User: Which surface of the target, a YciI family protein from Cellvibrionales, does this 64-residue minibinder cover?

Target: MHYALLIYQAEGLWEALSAAEQEALLGKHGALQEHTKQQGTFGAAVKLTPSATAITVNKEGGKVTVTDGPFSETKEVLAGFYVFQCDTLEQAIDYAERIPHIQAGKVEIRPIAFSDSRALLV

Starting binder: SKIALQRAVEYMREKAEEKGVEFDVFDFAEMFLELARENPEADDDAIFEMAKEEGLREMDEQLQ

The predicted pose of the binder on its target:
Amino acid sequence: MHYALLIYQAEGLWEALSAAEQEALLGKHGALQEHTKQQGTFGAAVKLTPSATAITVNKEGGKVTVTDGPFSETKEVLAGFYVFQCDTLEQAIDYAERIPHIQAGKVEIRPIAFSDSRALLV
Amino acid sequence: SKIALQRAVEYMREKAEEKGVEFDVFDFAEMFLELARENPEADDDAIFEMAKEEGLREMDEQLQ
Repeated sequence: MHYALLIYQAEGLWEALSAAEQEALLGKHGALQEHTKQQGTFGAAVKLTPSATAITVNKEGGKVTVTDGPFSETKEVLAGFYVFQCDTLEQAIDYAERIPHIQAGKVEIRPIAFSDSRALLV
Repeated sequence: SKIALQRAVEYMREKAEEKGVEFDVFDFAEMFLELARENPEADDDAIFEMAKEEGLREMDEQLQ
């Protein structure tokens, strides 16, 4: 079973961190990634740019519009996501609990119905 | 323009440094989100002022 762990955080949180705080947070994410790779459960790790960099494309009545910014104005924004191959939901929950500073946001766990992907090179 | 949370954190870091106290940005962000959820009609400036007041009160408690 593959699960998406969608990481929502307070808008602007990453940008508000000091360099030392950012490094510490990345280190905790790196430890989780290494742990899941060693267990054979790692699928993907994605960090998104700030929600202010989003572009929203809408199509209504055959007309396409393109606007700057995210689809909705929320205080919690999608910051990134993991994909893990877990045998159980309980294992996916355990991994979610290891995501640093979850209290300043939320993790939404979704079973993946379909995927077709190439390796991400960033 | 800067995001309200960013403005609030910048203010609180400056005040924590002036007072010689520790500032936990993640705990502050959690409180900021709670204030926003509890006050859906409040604009960003109102949330900023509420978060500032609460954060300063918590810092004063550290000094005691």

Reply: It covers the target's stretch from Ala10 to Glu21, the neighboring Lys75 and Glu76, and a loop and strand from His101 to Lys106. Nonpolar side chains such as the target's Leu13 and Leu17 lie among charged ones. All structures and outcomes here are computational estimates, and none has been measured.

User: Each round modifies the working design, the best so far. What do the binder replacements L5G, Q6K, D27N and L33F do?

Reply: Together they rank far worse. Beforehand, in the binder's first helix, Leu5 touches target Leu13 and Gln6 meets target Gly12 and Glu15. In the second, Asp27 grazes target Gln103 and Leu33 rests against target Ala10, Lys75, Glu76 and Ala104. The variant cannot be placed reliably, so no single cause stands out.

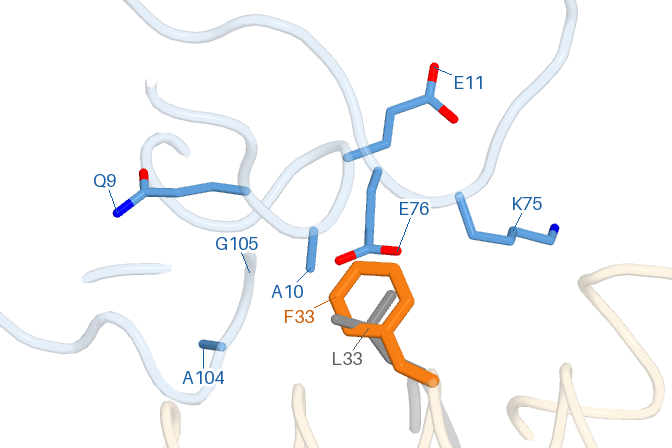
L33F overlaid on the earlier pose near target Ala10, Lys75, Glu76 and Ala104, with the old side chain gray, the new one orange and target residues blue. Dashes in these pictures mark polar contacts in a single prediction; a bond that most other predictions lack is treated as absent in the text.

User: What about V9Y?

Reply: It is predicted to be very harmful. The binder's Val9 sits against target Ala16, and with tyrosine no dependable pose emerges. The ring is probably too bulky there.

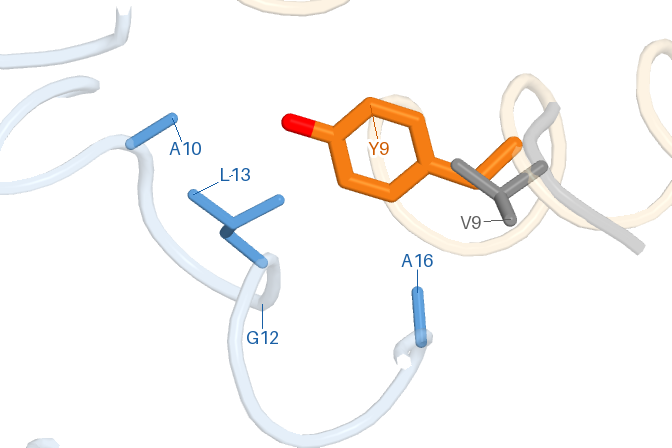
V9Y beside target Gly12, Leu13 and Ala16.

User: And I47L with F48Y, in the third helix?

Reply: The pair ranks better and enters the working design. Neither original residue holds a steady target contact. The binder's Leu47 now brushes target Lys75, while Tyr48 makes no lasting contact. Leucine's different branching may help it reach the lysine, but the two effects cannot be separated.

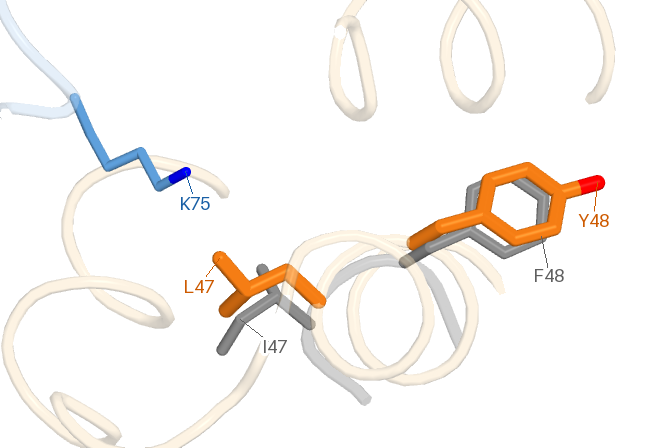
I47L and F48Y with target Lys75.

User: How do V25L, E30D, A36M and L47M fare?

Reply: They rank much worse, with no trustworthy pose. In the working design, Val25 touches target Leu17, Glu30 touches target Gln103, and Ala36 and, lightly, Leu47 meet target Lys75. Longer side chains at 25 or 36 might crowd the interface.

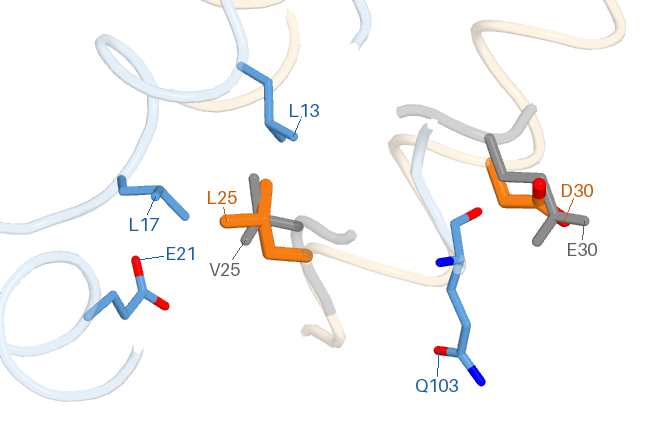
V25L and E30D near target Leu17 and Gln103.

User: What happens with F26I, A36I, R37N and L47M?

Reply: This set is predicted to be strongly harmful. The binder's Phe26 spans target Leu13, Leu17 and His101, whereas isoleucine reaches only target Gln103. Ile36 still touches target Lys75, but binder positions 33 and 47 lose it. Asn37 removes a positive charge near target Lys106, a relief perhaps outweighed by the lost nonpolar contacts.

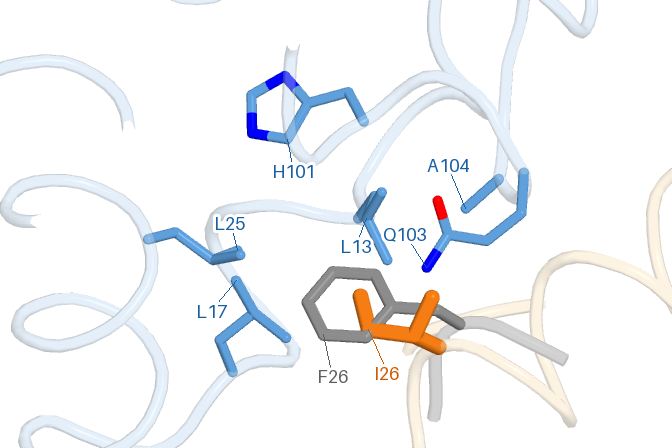
F26I among target Leu13, Leu17, His101 and Gln103.

User: And R13M?

Reply: It ranks far worse. Arg13, in the binder's first helix, hydrogen-bonds to the backbone of target Ala16 and forms a salt bridge with target Glu21. Methionine is long but offers neither interaction, which may explain why the pose becomes uncertain.

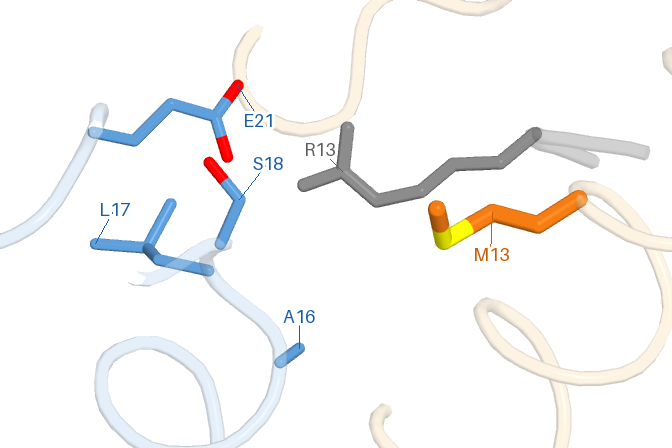
R13M near target Ala16 and Glu21.

User: What does R13W do?

Reply: Tryptophan is also predicted to be very harmful, leaving no reliable pose. It can donate a hydrogen bond but lacks arginine's charge and flexibility, so it probably cannot link target Ala16 and Glu21.

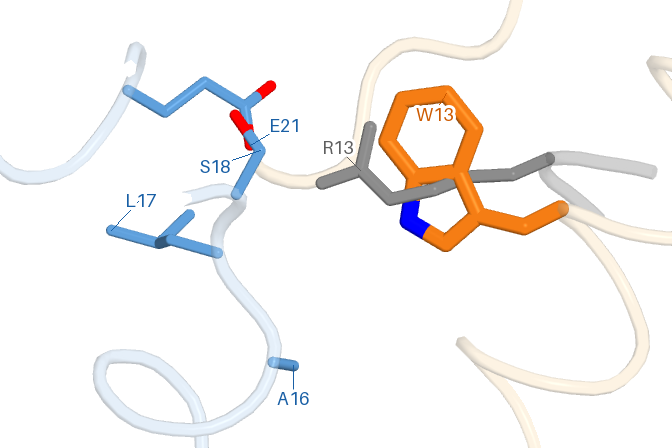
R13W near target Ala16 and Glu21.

User: How about I3T, in the binder's opening loop?

Reply: It ranks better and is kept. Ile3 only skims target Gly12 at this stage, while Thr3 settles against target Glu11. A smaller, polar side chain plausibly suits this charged edge.

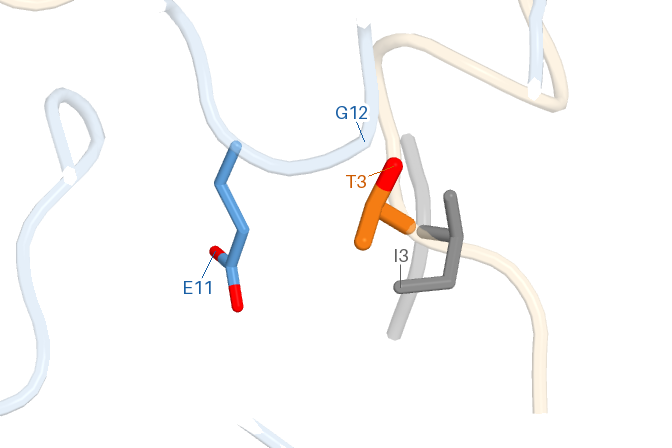
I3T beside target Glu11 and Gly12.

User: What comes of Q6E, E30A, A46G and E58R?

Reply: The combination is predicted to be helpful, and all four carry forward. Glu6 retains glutamine's contacts with target Gly12 and Glu15 and adds target Ala16, despite sharing Glu15's charge. Ala30 still touches target Gln103, and binder positions 46 and 58 make no steady contact before or after. The binder's Thr3 gains target Gly12, and its Asp27 now hydrogen-bonds to target Gln103. Shortening residue 30 may make room for that bond, though no replacement can be credited alone.

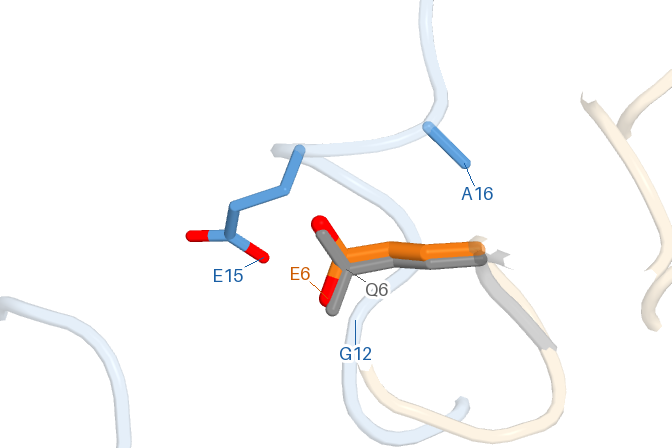
Q6E beside target Gly12, Glu15 and Ala16.

User: And R13F with L33H?

Reply: They rank far worse, and the binder's placement is unresolved. Phenylalanine cannot reproduce Arg13's polar bonds, and histidine puts a polar ring where Leu33 meets target Ala10, Lys75 and Glu76. Either could be responsible.

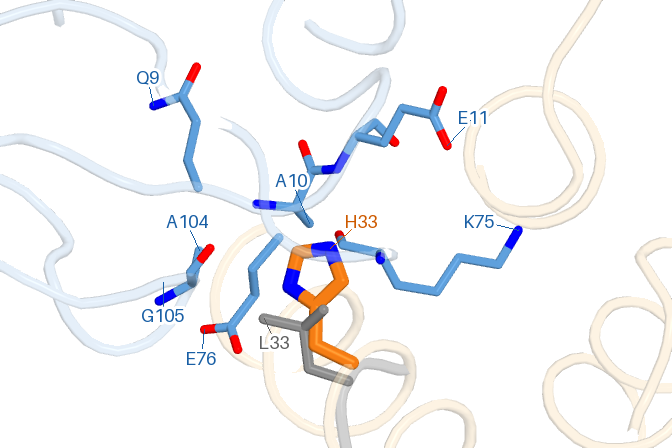
L33H overlaid on the earlier pose near target Ala10, Lys75 and Glu76.

User: What about A4P and M50L?

Reply: They are predicted to be harmless but bring no gain, so the working design stands. Neither position steadily touches the target in either form. Proline may be tolerated because it falls at the start of the first helix.

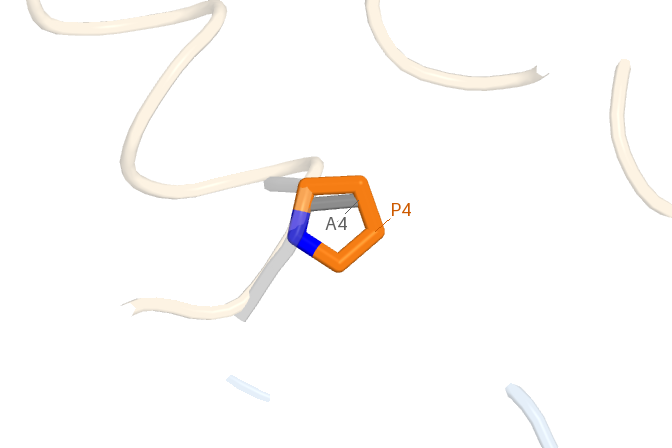
A4P, with no target residue close enough to draw.

User: How do R13Y, V25A, A30L and L47A turn out?

Reply: They rank much worse, without a credible pose. Arg13's salt bridge is again impossible. The alanines shorten side chains that touch target Leu17 and Lys75, and Leu30 adds bulk beside target Gln103. Given the earlier rounds, losing the arginine could be enough.

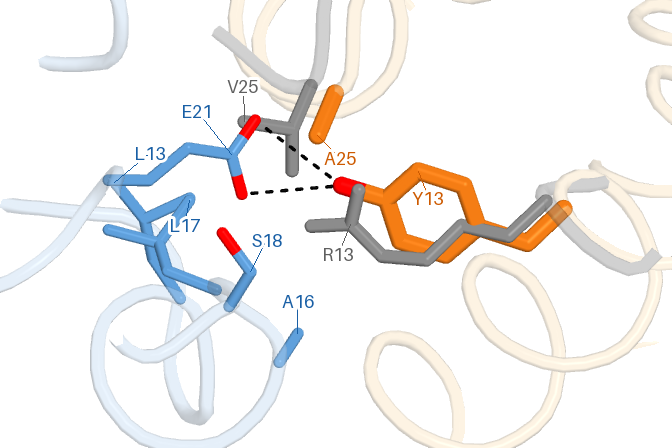
R13Y and V25A near target Ala16, Leu17 and Glu21.

User: And L5V, E6Y, F26L and A36G?

Reply: The prediction is that they are very harmful. Of Phe26's target partners, Leu13, Leu17, His101 and Ala104, leucine keeps only Ala104. Val5 shifts from target Leu13 to Ala10 and Gly12, Tyr6 loses target Gly12, and binder positions 33 and 36 release target Lys75. New contacts from the binder's Thr3, Val25 and Ala29 apparently do not compensate.

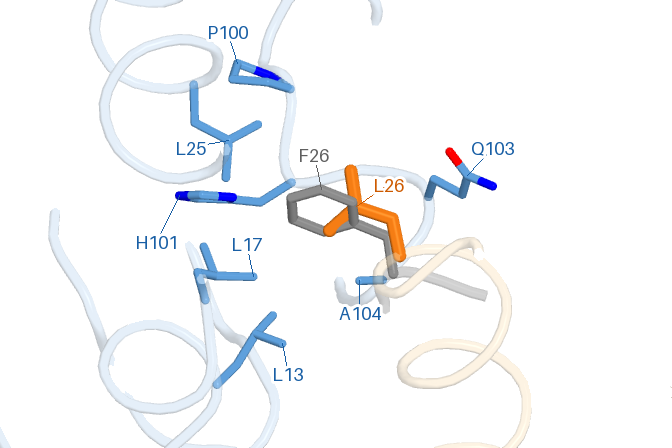
F26L among target Leu13, Leu17, His101 and Ala104.

User: What do L5F, E6D, F26N and L33I do?

Reply: They rank far worse, and the binder adopts a different pose. Phe5 and Asp6 reach target Ile102 and Gln103, while Ile33 moves from around target Lys75 to Gly12 and Leu13. Asn26 only grazes the target, away from the leucines that phenylalanine covers. The new contacts seem a poor substitute for the original fit.

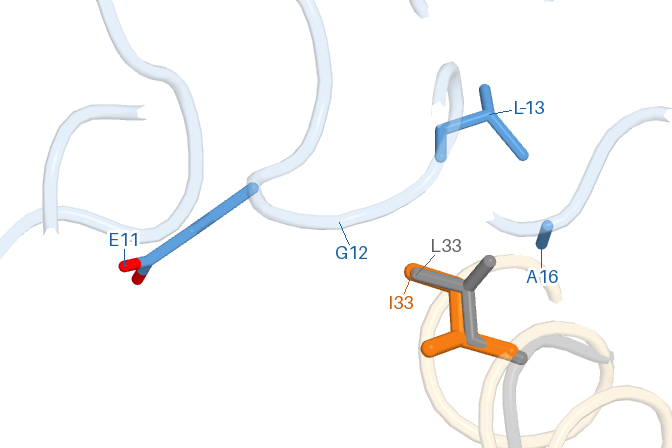
L33I near target Gly12 and Leu13, with the old binder overlaid on the new pose.

User: What about E6G alone?

Reply: It ranks worse. Glu6 lies along target Gly12, Glu15 and Ala16, whereas glycine keeps just a faint touch on Ala16. Lost contact, and perhaps a less stable helix, appear to outweigh relief from charge repulsion.

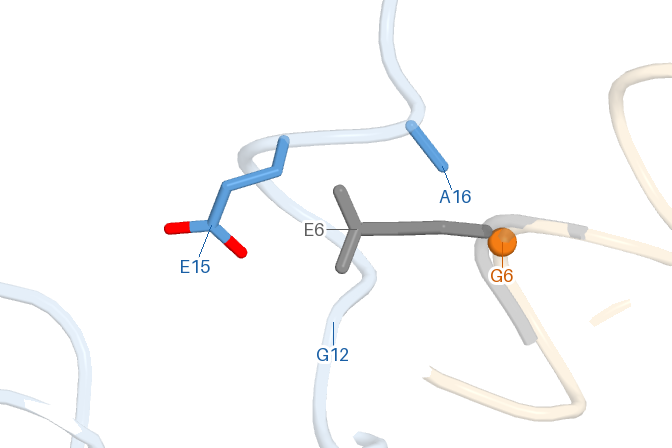
E6G beside target Gly12, Glu15 and Ala16.

User: And M59V?

Reply: It ranks about the same and is not adopted. Neither side chain at this third-helix position steadily contacts the target.

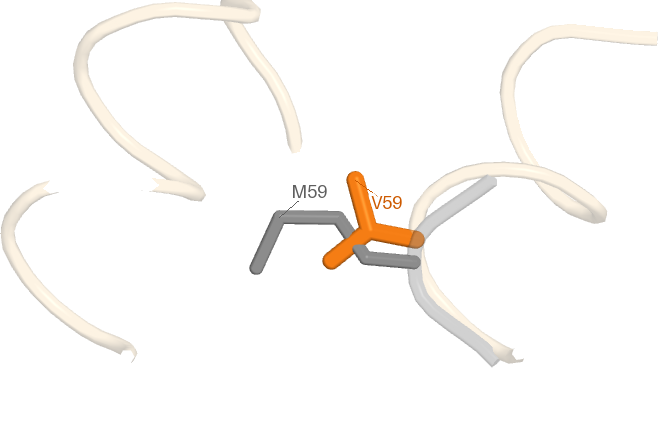
M59V, with no target residue in range to draw.

User: How does E14A fare?

Reply: It is predicted to be harmless, leaving the working design unchanged. Although next to the binder's Arg13, neither glutamate nor alanine engages the target.

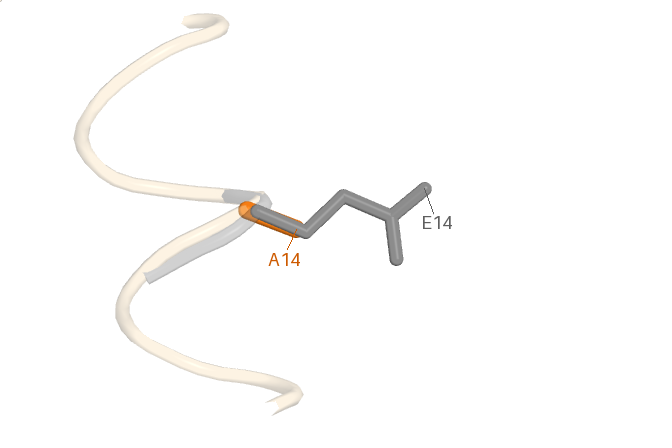
E14A, with no target residue near enough to show.

User: What happens with D27E and A29V?

Reply: The pair ranks worse. Asp27's hydrogen bond to target Gln103 gives way to a glancing contact from the longer glutamate. Val29 presses more firmly than alanine on target Leu13 and Ala104, but the binder's Thr3 loses target Gly12. The added bulk or the lost bond may be the cost.

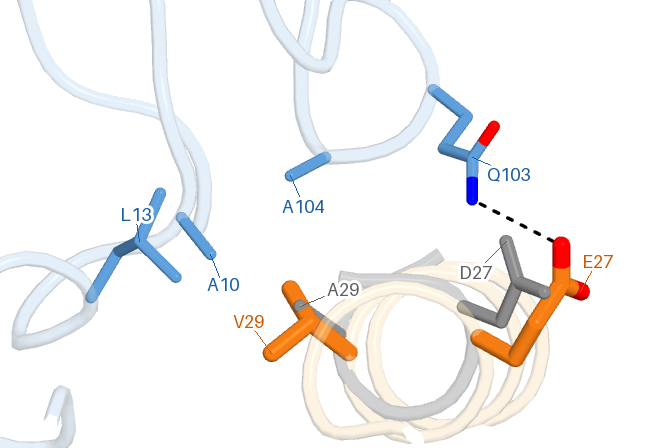
A29V and D27E near target Leu13, Gln103 and Ala104.

User: And V9A, V25I, F26M and L47F?

Reply: They are predicted to be strongly harmful. Ala9 scarcely reaches valine's partner, target Ala16. Met26 keeps target Leu13 and Ala104 and gains Gln103, but gives up Leu17 and His101, while the binder's Ala30 loses target Gln103. Ile25 adds target Glu21 to its Leu17 contact, and Phe47 still meets target Lys75. The losses at 9 and 26 are plausible causes, though neither is isolated.

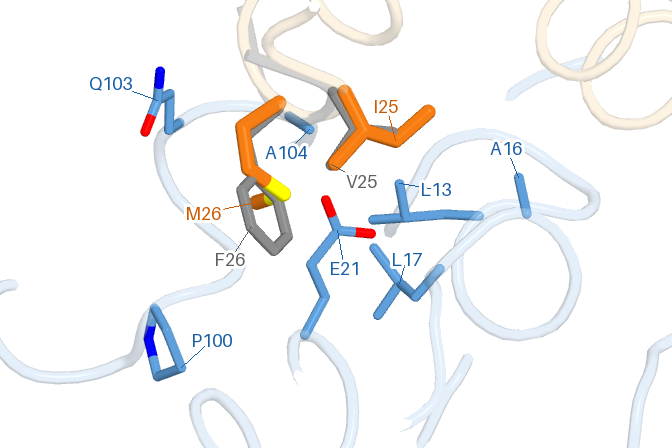
F26M and V25I near target Leu13, Leu17, Glu21 and Gln103.

User: Which design is best overall?

Reply: The one carrying I3T, Q6E, E30A, A46G, I47L, F48Y and E58R. It ranks far better than the start, with a confidently predicted interface.

Final binder: SKTALERAVEYMREKAEEKGVEFDVFDFAAMFLELARENPEADDDGLYEMAKEEGLRRMDEQLQ

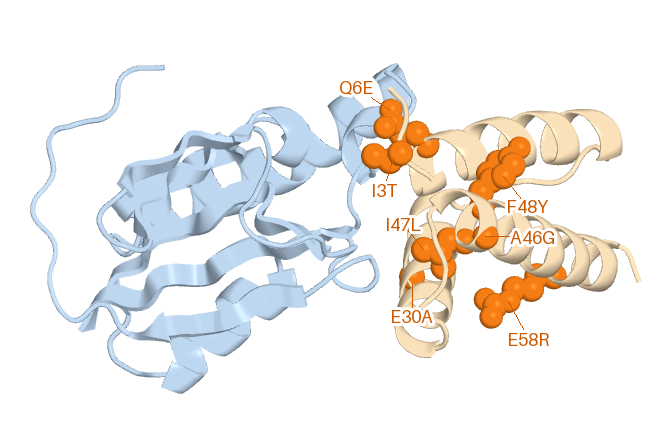
The final complex, with the target pale blue, the binder pale orange and side chains that differ from the start as orange spheres.

User: What does this target want from a binder?

Reply: The predictions favor arginine at binder position 13, linking target Ala16 and Glu21, and a compact valine at 9 against target Ala16. They favor threonine at 3 beside target Glu11, and glutamate over glycine at 6. Single replacements support these choices.

Evidence from combined replacements points to phenylalanine at 26 across target Leu13, Leu17, His101 and Ala104, with Leu5 and Val25 helping cover those leucines. It also favors Asp27 and a small Ala30 at target Gln103, and the nonpolar Leu33, Ala36 and Leu47 around target Lys75. The binder's Asp44 forms a salt bridge with that lysine, though its importance is untested.

The predictions argue against trading Arg13 for a nonpolar or aromatic residue, putting a large ring at 9, or stripping the side chain from 6. Less certainly, they discourage giving up Phe26's ring or reshaping Leu33.